# A nanobody against a Bacteroidales flavin reductase family protein

The surface this nanobody covers is a patchwork of helices, loops and a little strand, where tryptophans lie among lysine, arginine and glutamate side chains. It belongs to a flavin reductase family protein from Bacteroidales. Every structure and outcome here is a computed prediction, untested by experiment.

Target sequence: MKQIEPSEFKENIFETIGKEWMLITGGTKECFNMMTASWGGIGWLWNKPVAFIFVRPERYTYEFLKKNRKLSLSFLGKEEEARKIYTLCGSKSGRDLDKVKESGLKPVFTETDGITYEQARMTLECQQLYEGEMRESDFLDPEILKNWYGEKKGNLHKVIVAEIEHIWINE

Starting nanobody: QVQLVETGGGLVQPGGSLRLSCTASGFTVEYYDPTWYRQAPGKQRELVAVIFAMDGNTNYTDSVRGRFTISRDNTKNMVYLQMNSLKPEDTAVYYCNVFGLDSWGQGTQVTVSS

A model of the two together, with the target as the first chain:
């Protein structure tokens, strides 16, 4: 893996997150979990390169994010093999099965104790800075609340802002 | 080779129903977000309905919510659209697809007219 600086980051986030998707990994080398996400952002806040991450509180990975500020975002590419992994890690809970074994993910660890996978073309190794929550009263467009949240659709997302400490490229 | 074949369109009176089918080949529907689009004459193609693969949730454009139901059969690699309470405004060519693919079938014409 090769490290790049934020100034060399040249991804179209609408494609890289919205179409390719990513894995969010939380926890430690000894005990970690991951989930698929297709919502998020990359930005500049508090004079730092940051990732904006949205996680429903019922996801098993959120338990790991609460206990350890370190997280990683792993981008597996757009090939069908990656889509298989994303579908499993997004639709199944690590409470119910060993996602690493079932998906064929091969964990690797960065020099700075980041958790990623051999299959990842790019990894954002991050440290959480802020956690907020969406509130029903804060939605200015009530159709968003109706379409994405509630009884059969799930709980309001937690909003996590994390500093991007290292950007790893697999080449 | 990616291929999408839409069927089930036709002429129907207002208030009627149709069920559209889409046969997909060259990719596995289960690993994507299945979608239906429609294009009325002189208009741009618009998203009508989606299934999100990660959680099985569905979403619809406002004009069809409560009237249309998207579904899939992963064992047959097929996507469906049940269209109820049809209105003249629903007249369009209907296409199935998935997010991220740039391959389109010929579509199936739906005409709602008295």
């Amino acid at each position: 893996m090769k490290q790049i600086e934020p100034s060399e980051f040249k991804e179209n986030i609408f494609e890289t997150i919205g179409k390719e998707w990513m894995l969010i990994t939380g926890g430690t080398k000894e005990c970690f979990n991951m989930m698929t996400a297709s919502w998020g952002g990359i930005g500049w806040l508090w004079n730092k390169p940051v990732a904006f991450i949205f996680v429903r509180p019922e996801r098993y990975t959120y338990e790991f994010l609460k206990k350890n500020r370190k997280l990683s975002l792993s981008f597996l590419g757009k090939e069908e093999e990656a889509r298989k992994i994303y579908t499993l890690c997004g639709s199944k809970s690590g409470r119910d099965l060993d996602k690493v074994k079932e998906s064929g993910l091969k964990p690797v660890f960065t020099e700075t104790d980041g958790i990623t996978y051999e299959q990842a073309r790019m990894t954002l190794e991050c440290q959480q800075l802020y956690e907020g929550e969406m509130r029903e009263s804060d939605f200015l467009d009530p159709e968003i609340l109706k379409n994405w949240y509630g009884e059969k659709k799930g709980n309001l997302h937690k909003v996590i802002v994390a500093e991007i400490e290292h950007i790893w490229i697999n080449e | 080779q990616v291929q999408l074949v839409e069927t089930g369109g036709g002429l129907v009176q207002p208030g009627g129903s149709l069920r559209l089918s889409c046969t997909a080949s060259g990719f596995t529907v289960e690993y994507y977000d299945p979608t239906w689009y429609r294009q009325a004459p002189g208009k741009q193609r618009e998203l009508v309905a989606v299934i999100f693969a990660m959680d099985g949730n569905t979403n619809y454009t406002d004009s069809v919510r409560g009237r249309f139901t998207i579904s899939r059969d992963n064992t047959k690699n097929m996507v469906y659209l049940q269209m109820n309470s049809l209105k003249p405004e629903d007249t369009a060519v209907y296409y199935c697809n998935v997010f991220g693919l740039d391959s389109w079938g010929q579509g199936t014409q739906v005409t709602v007219s008295s």

Residues are numbered sequentially along each chain, without an antibody numbering scheme. In the binder's CDR1, Y31 rests on target E80, R83 and K84, Y32 on target R83, and D33 on target W21. In CDR2, F52 meets target W148, while M54 lies against target W21, T36 and G90. Each design is built from the best design so far and compared with it.

## CDR1 and CDR3

Bearing Y32W+G100S+L101F, the nanobody is predicted to bind less strongly. Beforehand, Y32 leans on target R83, while in CDR3 G100 grazes target K19 and L101 has no stable partner. The variant cannot be placed reliably, so contacts offer no explanation. The starting design stays.

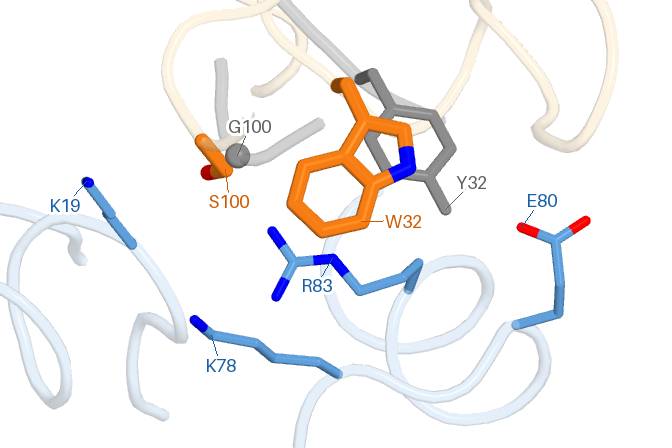
Y32W and G100S near target K19, K78, E80 and R83, with old side chains gray, new ones orange and target residues blue. Here and below, any dashes link polar atoms that lie close in one sampled model; some don't hold up in repeat predictions, and the text doesn't count them.

Y32D+D33Y probably makes a much worse binder, according to the model. The mutations swap the ring and the acid that faced target R83 and W21, respectively. No dependable pose emerges, neither mutation can be blamed alone, and both are dropped.

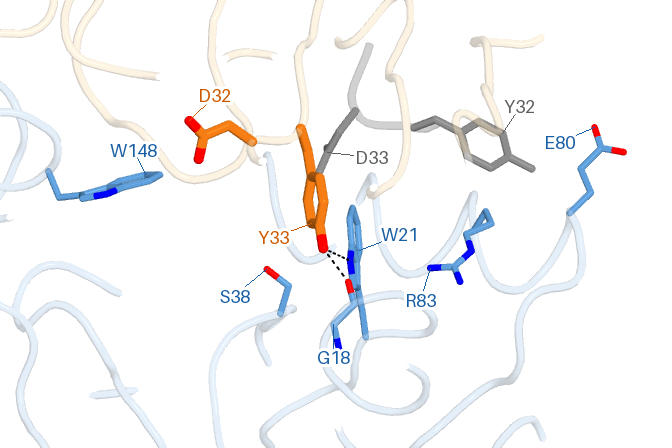
Y32D and D33Y with target residues including W21, S38, E80 and R83.

## CDR2 and the helix around target W148

The N59Q variant is modelled as better able to bind. In CDR2, N59 only brushes target N147 and W148. Glutamine, one methylene longer, settles against both and hydrogen-bonds to the backbone of target N147, so reach may help here. Elsewhere, N57 gains a hydrogen bond to target K153, T28 a backbone hydrogen bond to target E80, and framework R65 a salt bridge with target E143. N59Q is carried forward.

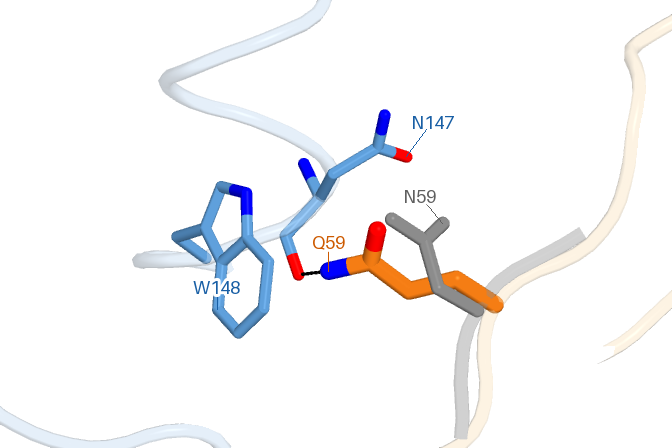
N59Q beside target N147 and W148.

F27K+Q59G+L101F is expected to raise affinity. Glycine surrenders the glutamine's grip, and the bonds just gained elsewhere vanish too. CDR1 position 27 merely shifts from grazing target E80 to grazing target K78. F101, however, now lies against target F14, E15 and K19, with a backbone hydrogen bond to that glutamate. V50 also reaches target W148, F52 reaches target W39, and Y32 bonds to the backbone of target K78. The new CDR3 foothold plausibly outweighs the losses, though no mutation is isolated. All three are kept.

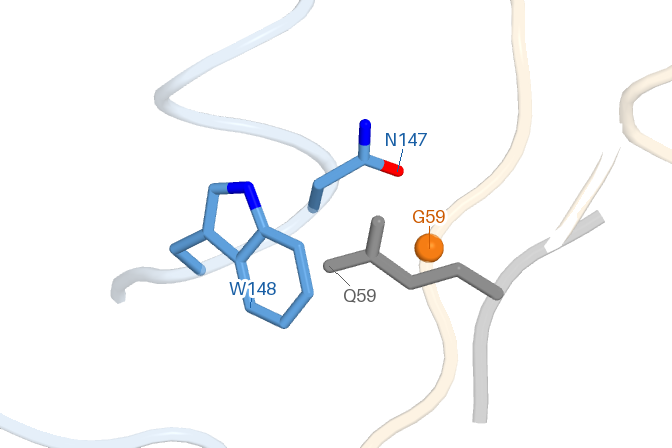
Q59G beside target N147 and W148.

With F52M, predicted binding is tighter than in the best design so far. Methionine touches the same target tryptophans as phenylalanine, W39 and W148, so the partners alone do not explain the gain. Perhaps a flexible chain fits these rings better than a rigid one. M52 is kept.

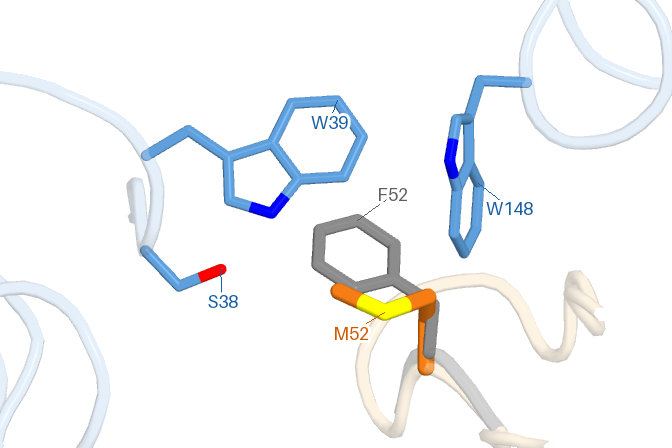
F52M with target S38, W39 and W148.

Bearing D33G+V50L, the nanobody is predicted to bind far less strongly. L50 still meets target W148, but G33 nearly loses target W21, which A53 now touches. Lost packing, a looser CDR1 or a poorly fitting leucine could each contribute. The pair is discarded.

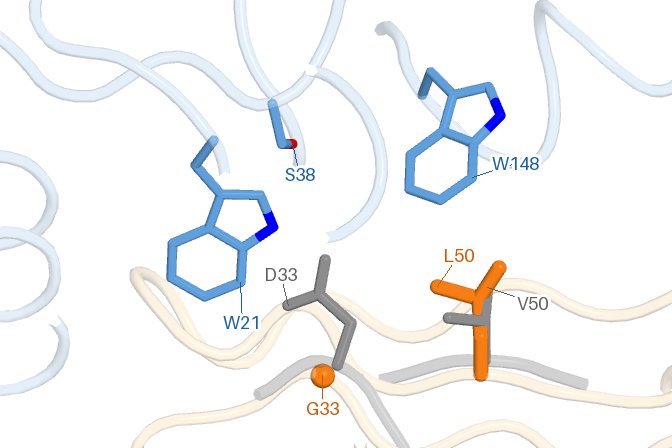
D33G and V50L with target W21, S38 and W148.

## The helix around target R83 and the flanks of CDR2

Y31I yields what is probably a much worse binder in the model. The tyrosine spreads across target E80, R83, K84 and T87, and its replacement leaves no trustworthy pose. A short, branched isoleucine presumably cannot cover that helical face. Y31 stays.

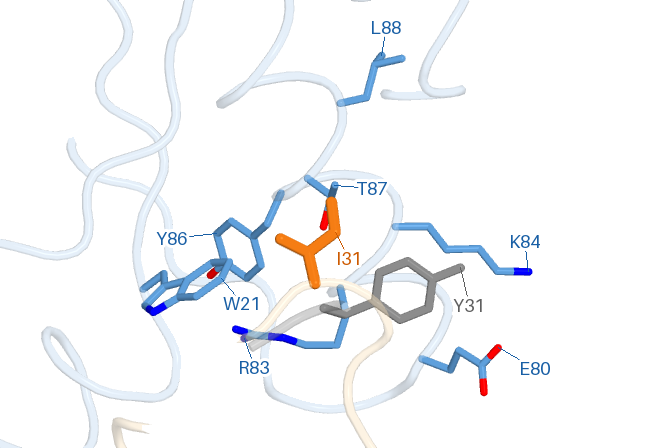
Y31I laid onto the earlier design's pose, with target residues including E80, R83, K84 and T87.

The T28E+T58D variant is computed to be about as able to bind as before. E28 loses a marginal touch on target E80, and Y31 also slips off that residue. D58 retains the backbone hydrogen bond to target K153 and adds a salt bridge. Gains and losses may cancel, or the bridge may be worth little in competition with water. Neither mutation is adopted.

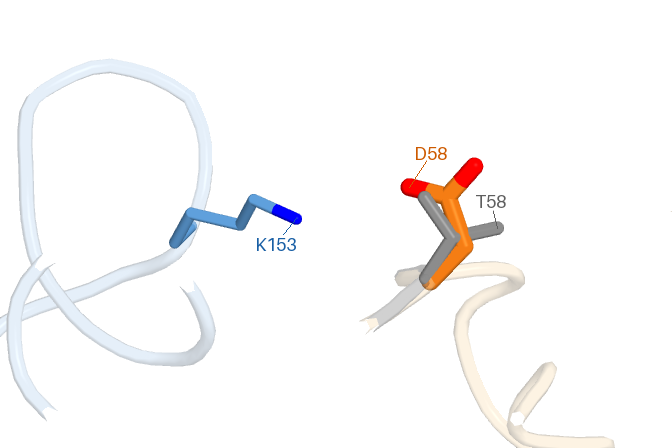
T58D beside target K153.

M54H+G100D is expected to lower affinity sharply. M54 had rested on target T36 and G90, with G100 just reaching target E15 and K19. Histidine is more polar and rigid than methionine, and aspartate might repel target E15, but without a reliable pose these remain guesses. Both mutations are dropped.

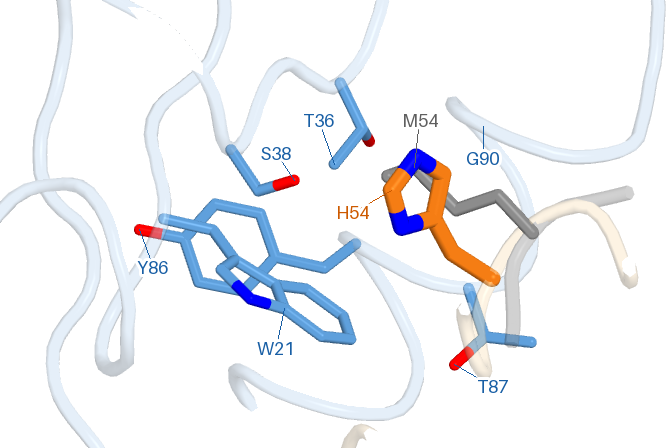
M54H with target residues including W21, T36, T87 and G90.

With M54I+G100W, predicted binding is much looser than in the best design so far. I54 keeps target T36 and G90 and adds target W21, while W100 leans on target K19. Yet N97 loses its hydrogen bond to that lysine, and F101 loses both its packing against target F14 and its backbone bond to target E15. The bulky tryptophan may displace its CDR3 neighbours, although I54 could share the blame. Neither is kept.

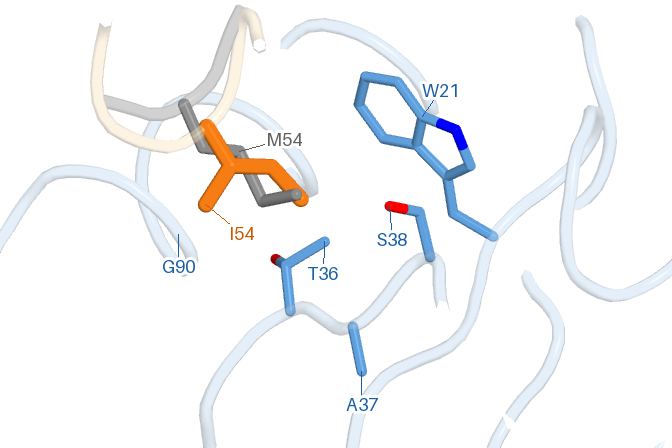
M54I with target W21, T36, A37, S38 and G90.

Bearing Y31N+Y32D+T58W, the nanobody is predicted to bind far more weakly, and its placement becomes uncertain. Both rings covering target R83 are removed, and a large side chain arrives where T58 bonded to target K153. Losing Y31 may suffice, given Y31I, but the effects cannot be separated. The design is set aside.

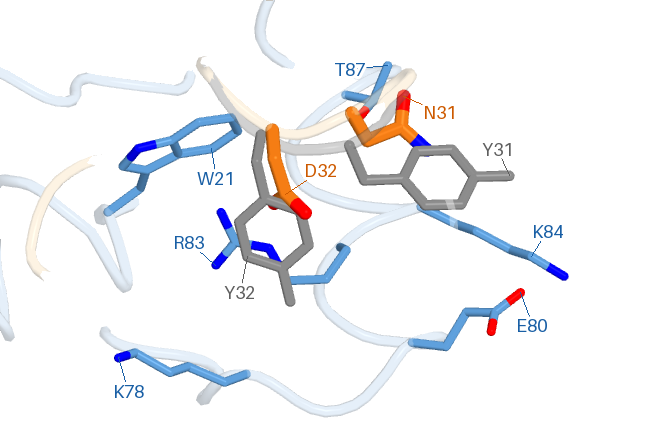
Y31N and Y32D laid onto the earlier design's pose, near target K78, E80, R83, K84 and T87.

## The loops facing target K19, R83 and W148

V98I is probably a neutral change for modelled binding. Both side chains only skim target K19 from CDR3, so the extra carbon seems to find nothing to cover. V98 stays.

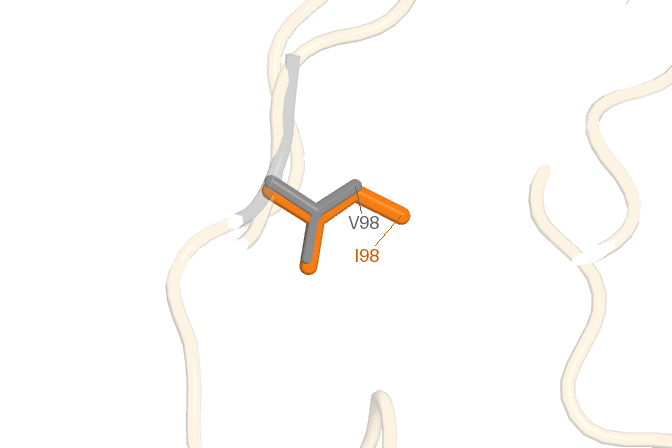
V98I, with no target residue close enough to be drawn.

The Y31F+M54L variant is modelled as much less able to bind. F31 retains target E80, R83 and K84 but loses target T87, while L54 adds target W21 and T87 to the methionine's partners. R65 regains its salt bridge with target E143, and N97 loses its bond to target K19. Conservative substitutions and added contacts evidently guarantee nothing, and both mutations are dropped.

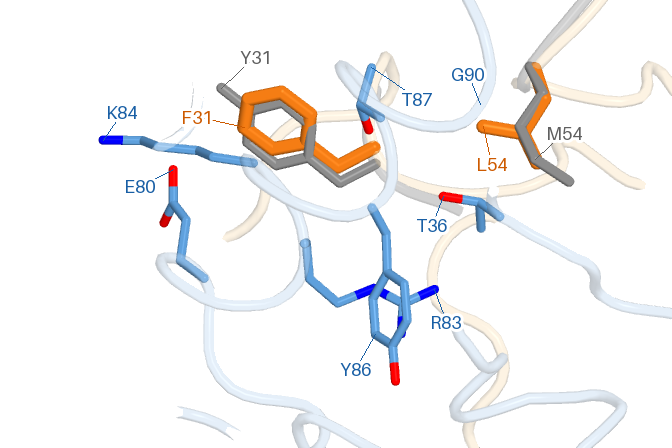
Y31F and M54L with target residues including T36, E80, R83, K84, T87 and G90.

Y32W+G100S is expected to raise affinity. The larger ring at 32 spans target K78 as well as target R83. Serine turns a glancing contact into a hydrogen bond with target E15, and V98 gains a backbone bond to target K19. Both mutations are kept. Together with L101F they fared worse in the starting nanobody, which suggests that their value depends on the intervening changes at binder positions 27, 52 or 59.

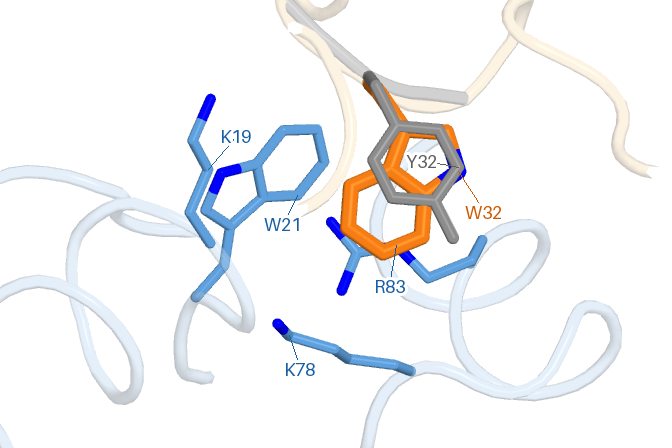
Y32W with target K19, W21, K78 and R83.

With W32F+D33P+G59V, predicted binding is far looser than in the best design so far. F32 and P33 keep their predecessors' partners, V59 presses on target N147 and W148, and A53 gains target W21. However, V50 leaves target W148, M52 leaves target W39, and T58 loses its backbone bond to target K153. Valine's branching or proline's rigidity may shift CDR2. None is carried forward.

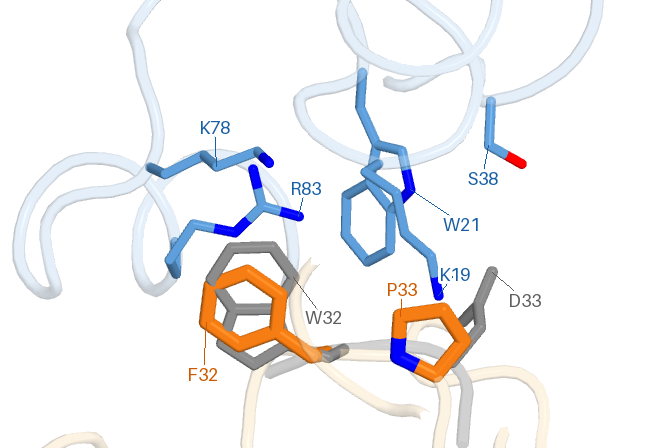
W32F and D33P with target K19, W21, S38, K78 and R83.

Bearing Y31F alone, the nanobody is predicted to bind far less strongly. Y31 covers target E80, R83, K84 and T87 and has a backbone hydrogen bond with that arginine, whereas the variant has no reliable pose. Only the hydroxyl is removed, so it appears important, though its exact role is unresolved. Tyrosine stays.

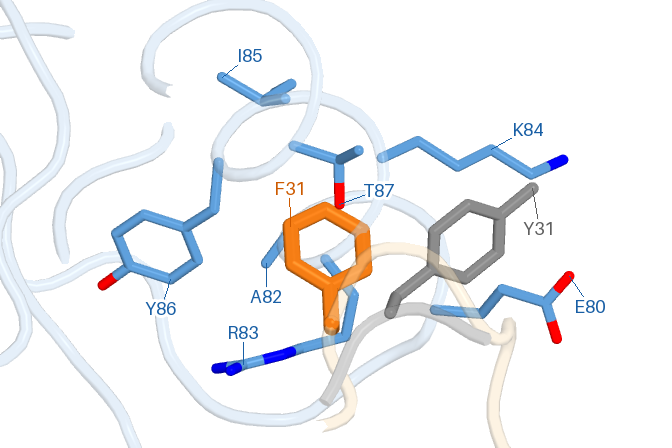
Y31F laid onto the earlier design's pose, with target residues including E80, R83, K84 and T87.

V50I is probably neutral for predicted affinity. Isoleucine rests on target W148 as valine does and gains no new partner, so V50 remains.

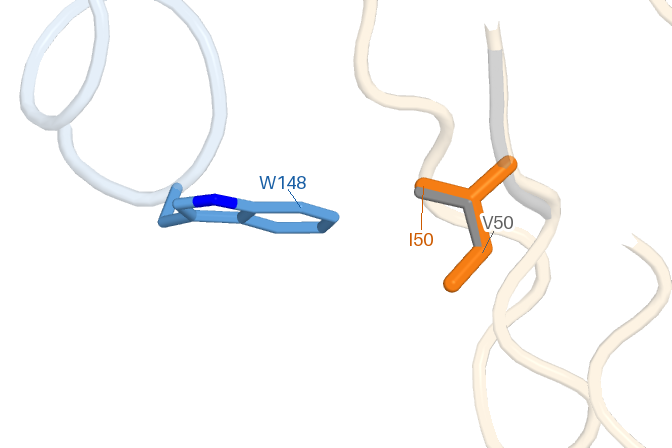
V50I beside target W148.

## The whole interface

The best design overall carries F27K+Y32W+F52M+N59G+G100S+L101F. It has a confidently modelled interface and is predicted to bind far better than the start.

Its sequence: QVQLVETGGGLVQPGGSLRLSCTASGKTVEYWDPTWYRQAPGKQRELVAVIMAMDGNTGYTDSVRGRFTISRDNTKNMVYLQMNSLKPEDTAVYYCNVFSFDSWGQGTQVTVSS

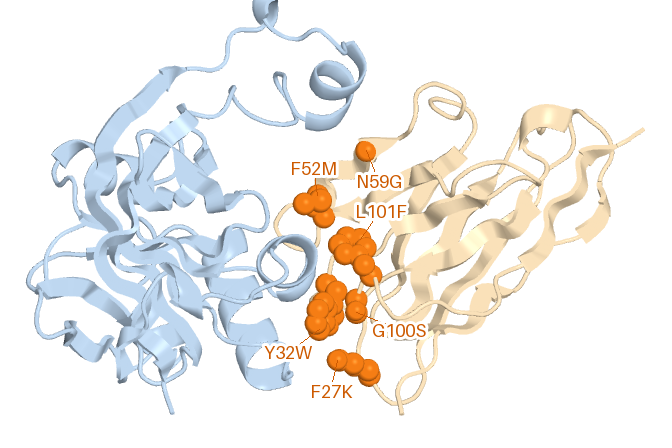
The final complex, with the target pale blue, the binder pale orange and side chains that differ from the start as orange spheres.

In CDR1, the predictions favor aromatic cover around target R83: specifically tyrosine at binder position 31 and, in this background, tryptophan at 32, with D33 left against target W21. In CDR2, they favor methionine at 52 against target W39 and W148, valine or isoleucine at 50, and methionine at 54 against target T36 and G90. In CDR3, they favor a small hydrogen-bonding serine at 100 and phenylalanine at 101, facing the target helix bearing F14, E15 and K19.

The predictions argue most directly against replacing Y31. Replacing D33 or M54, putting aspartate at 32, or putting aspartate or tryptophan at 100 also looks risky, although each appears only alongside other mutations. Above all, they favor new contacts that leave the neighbouring CDR2 and CDR3 contacts in place.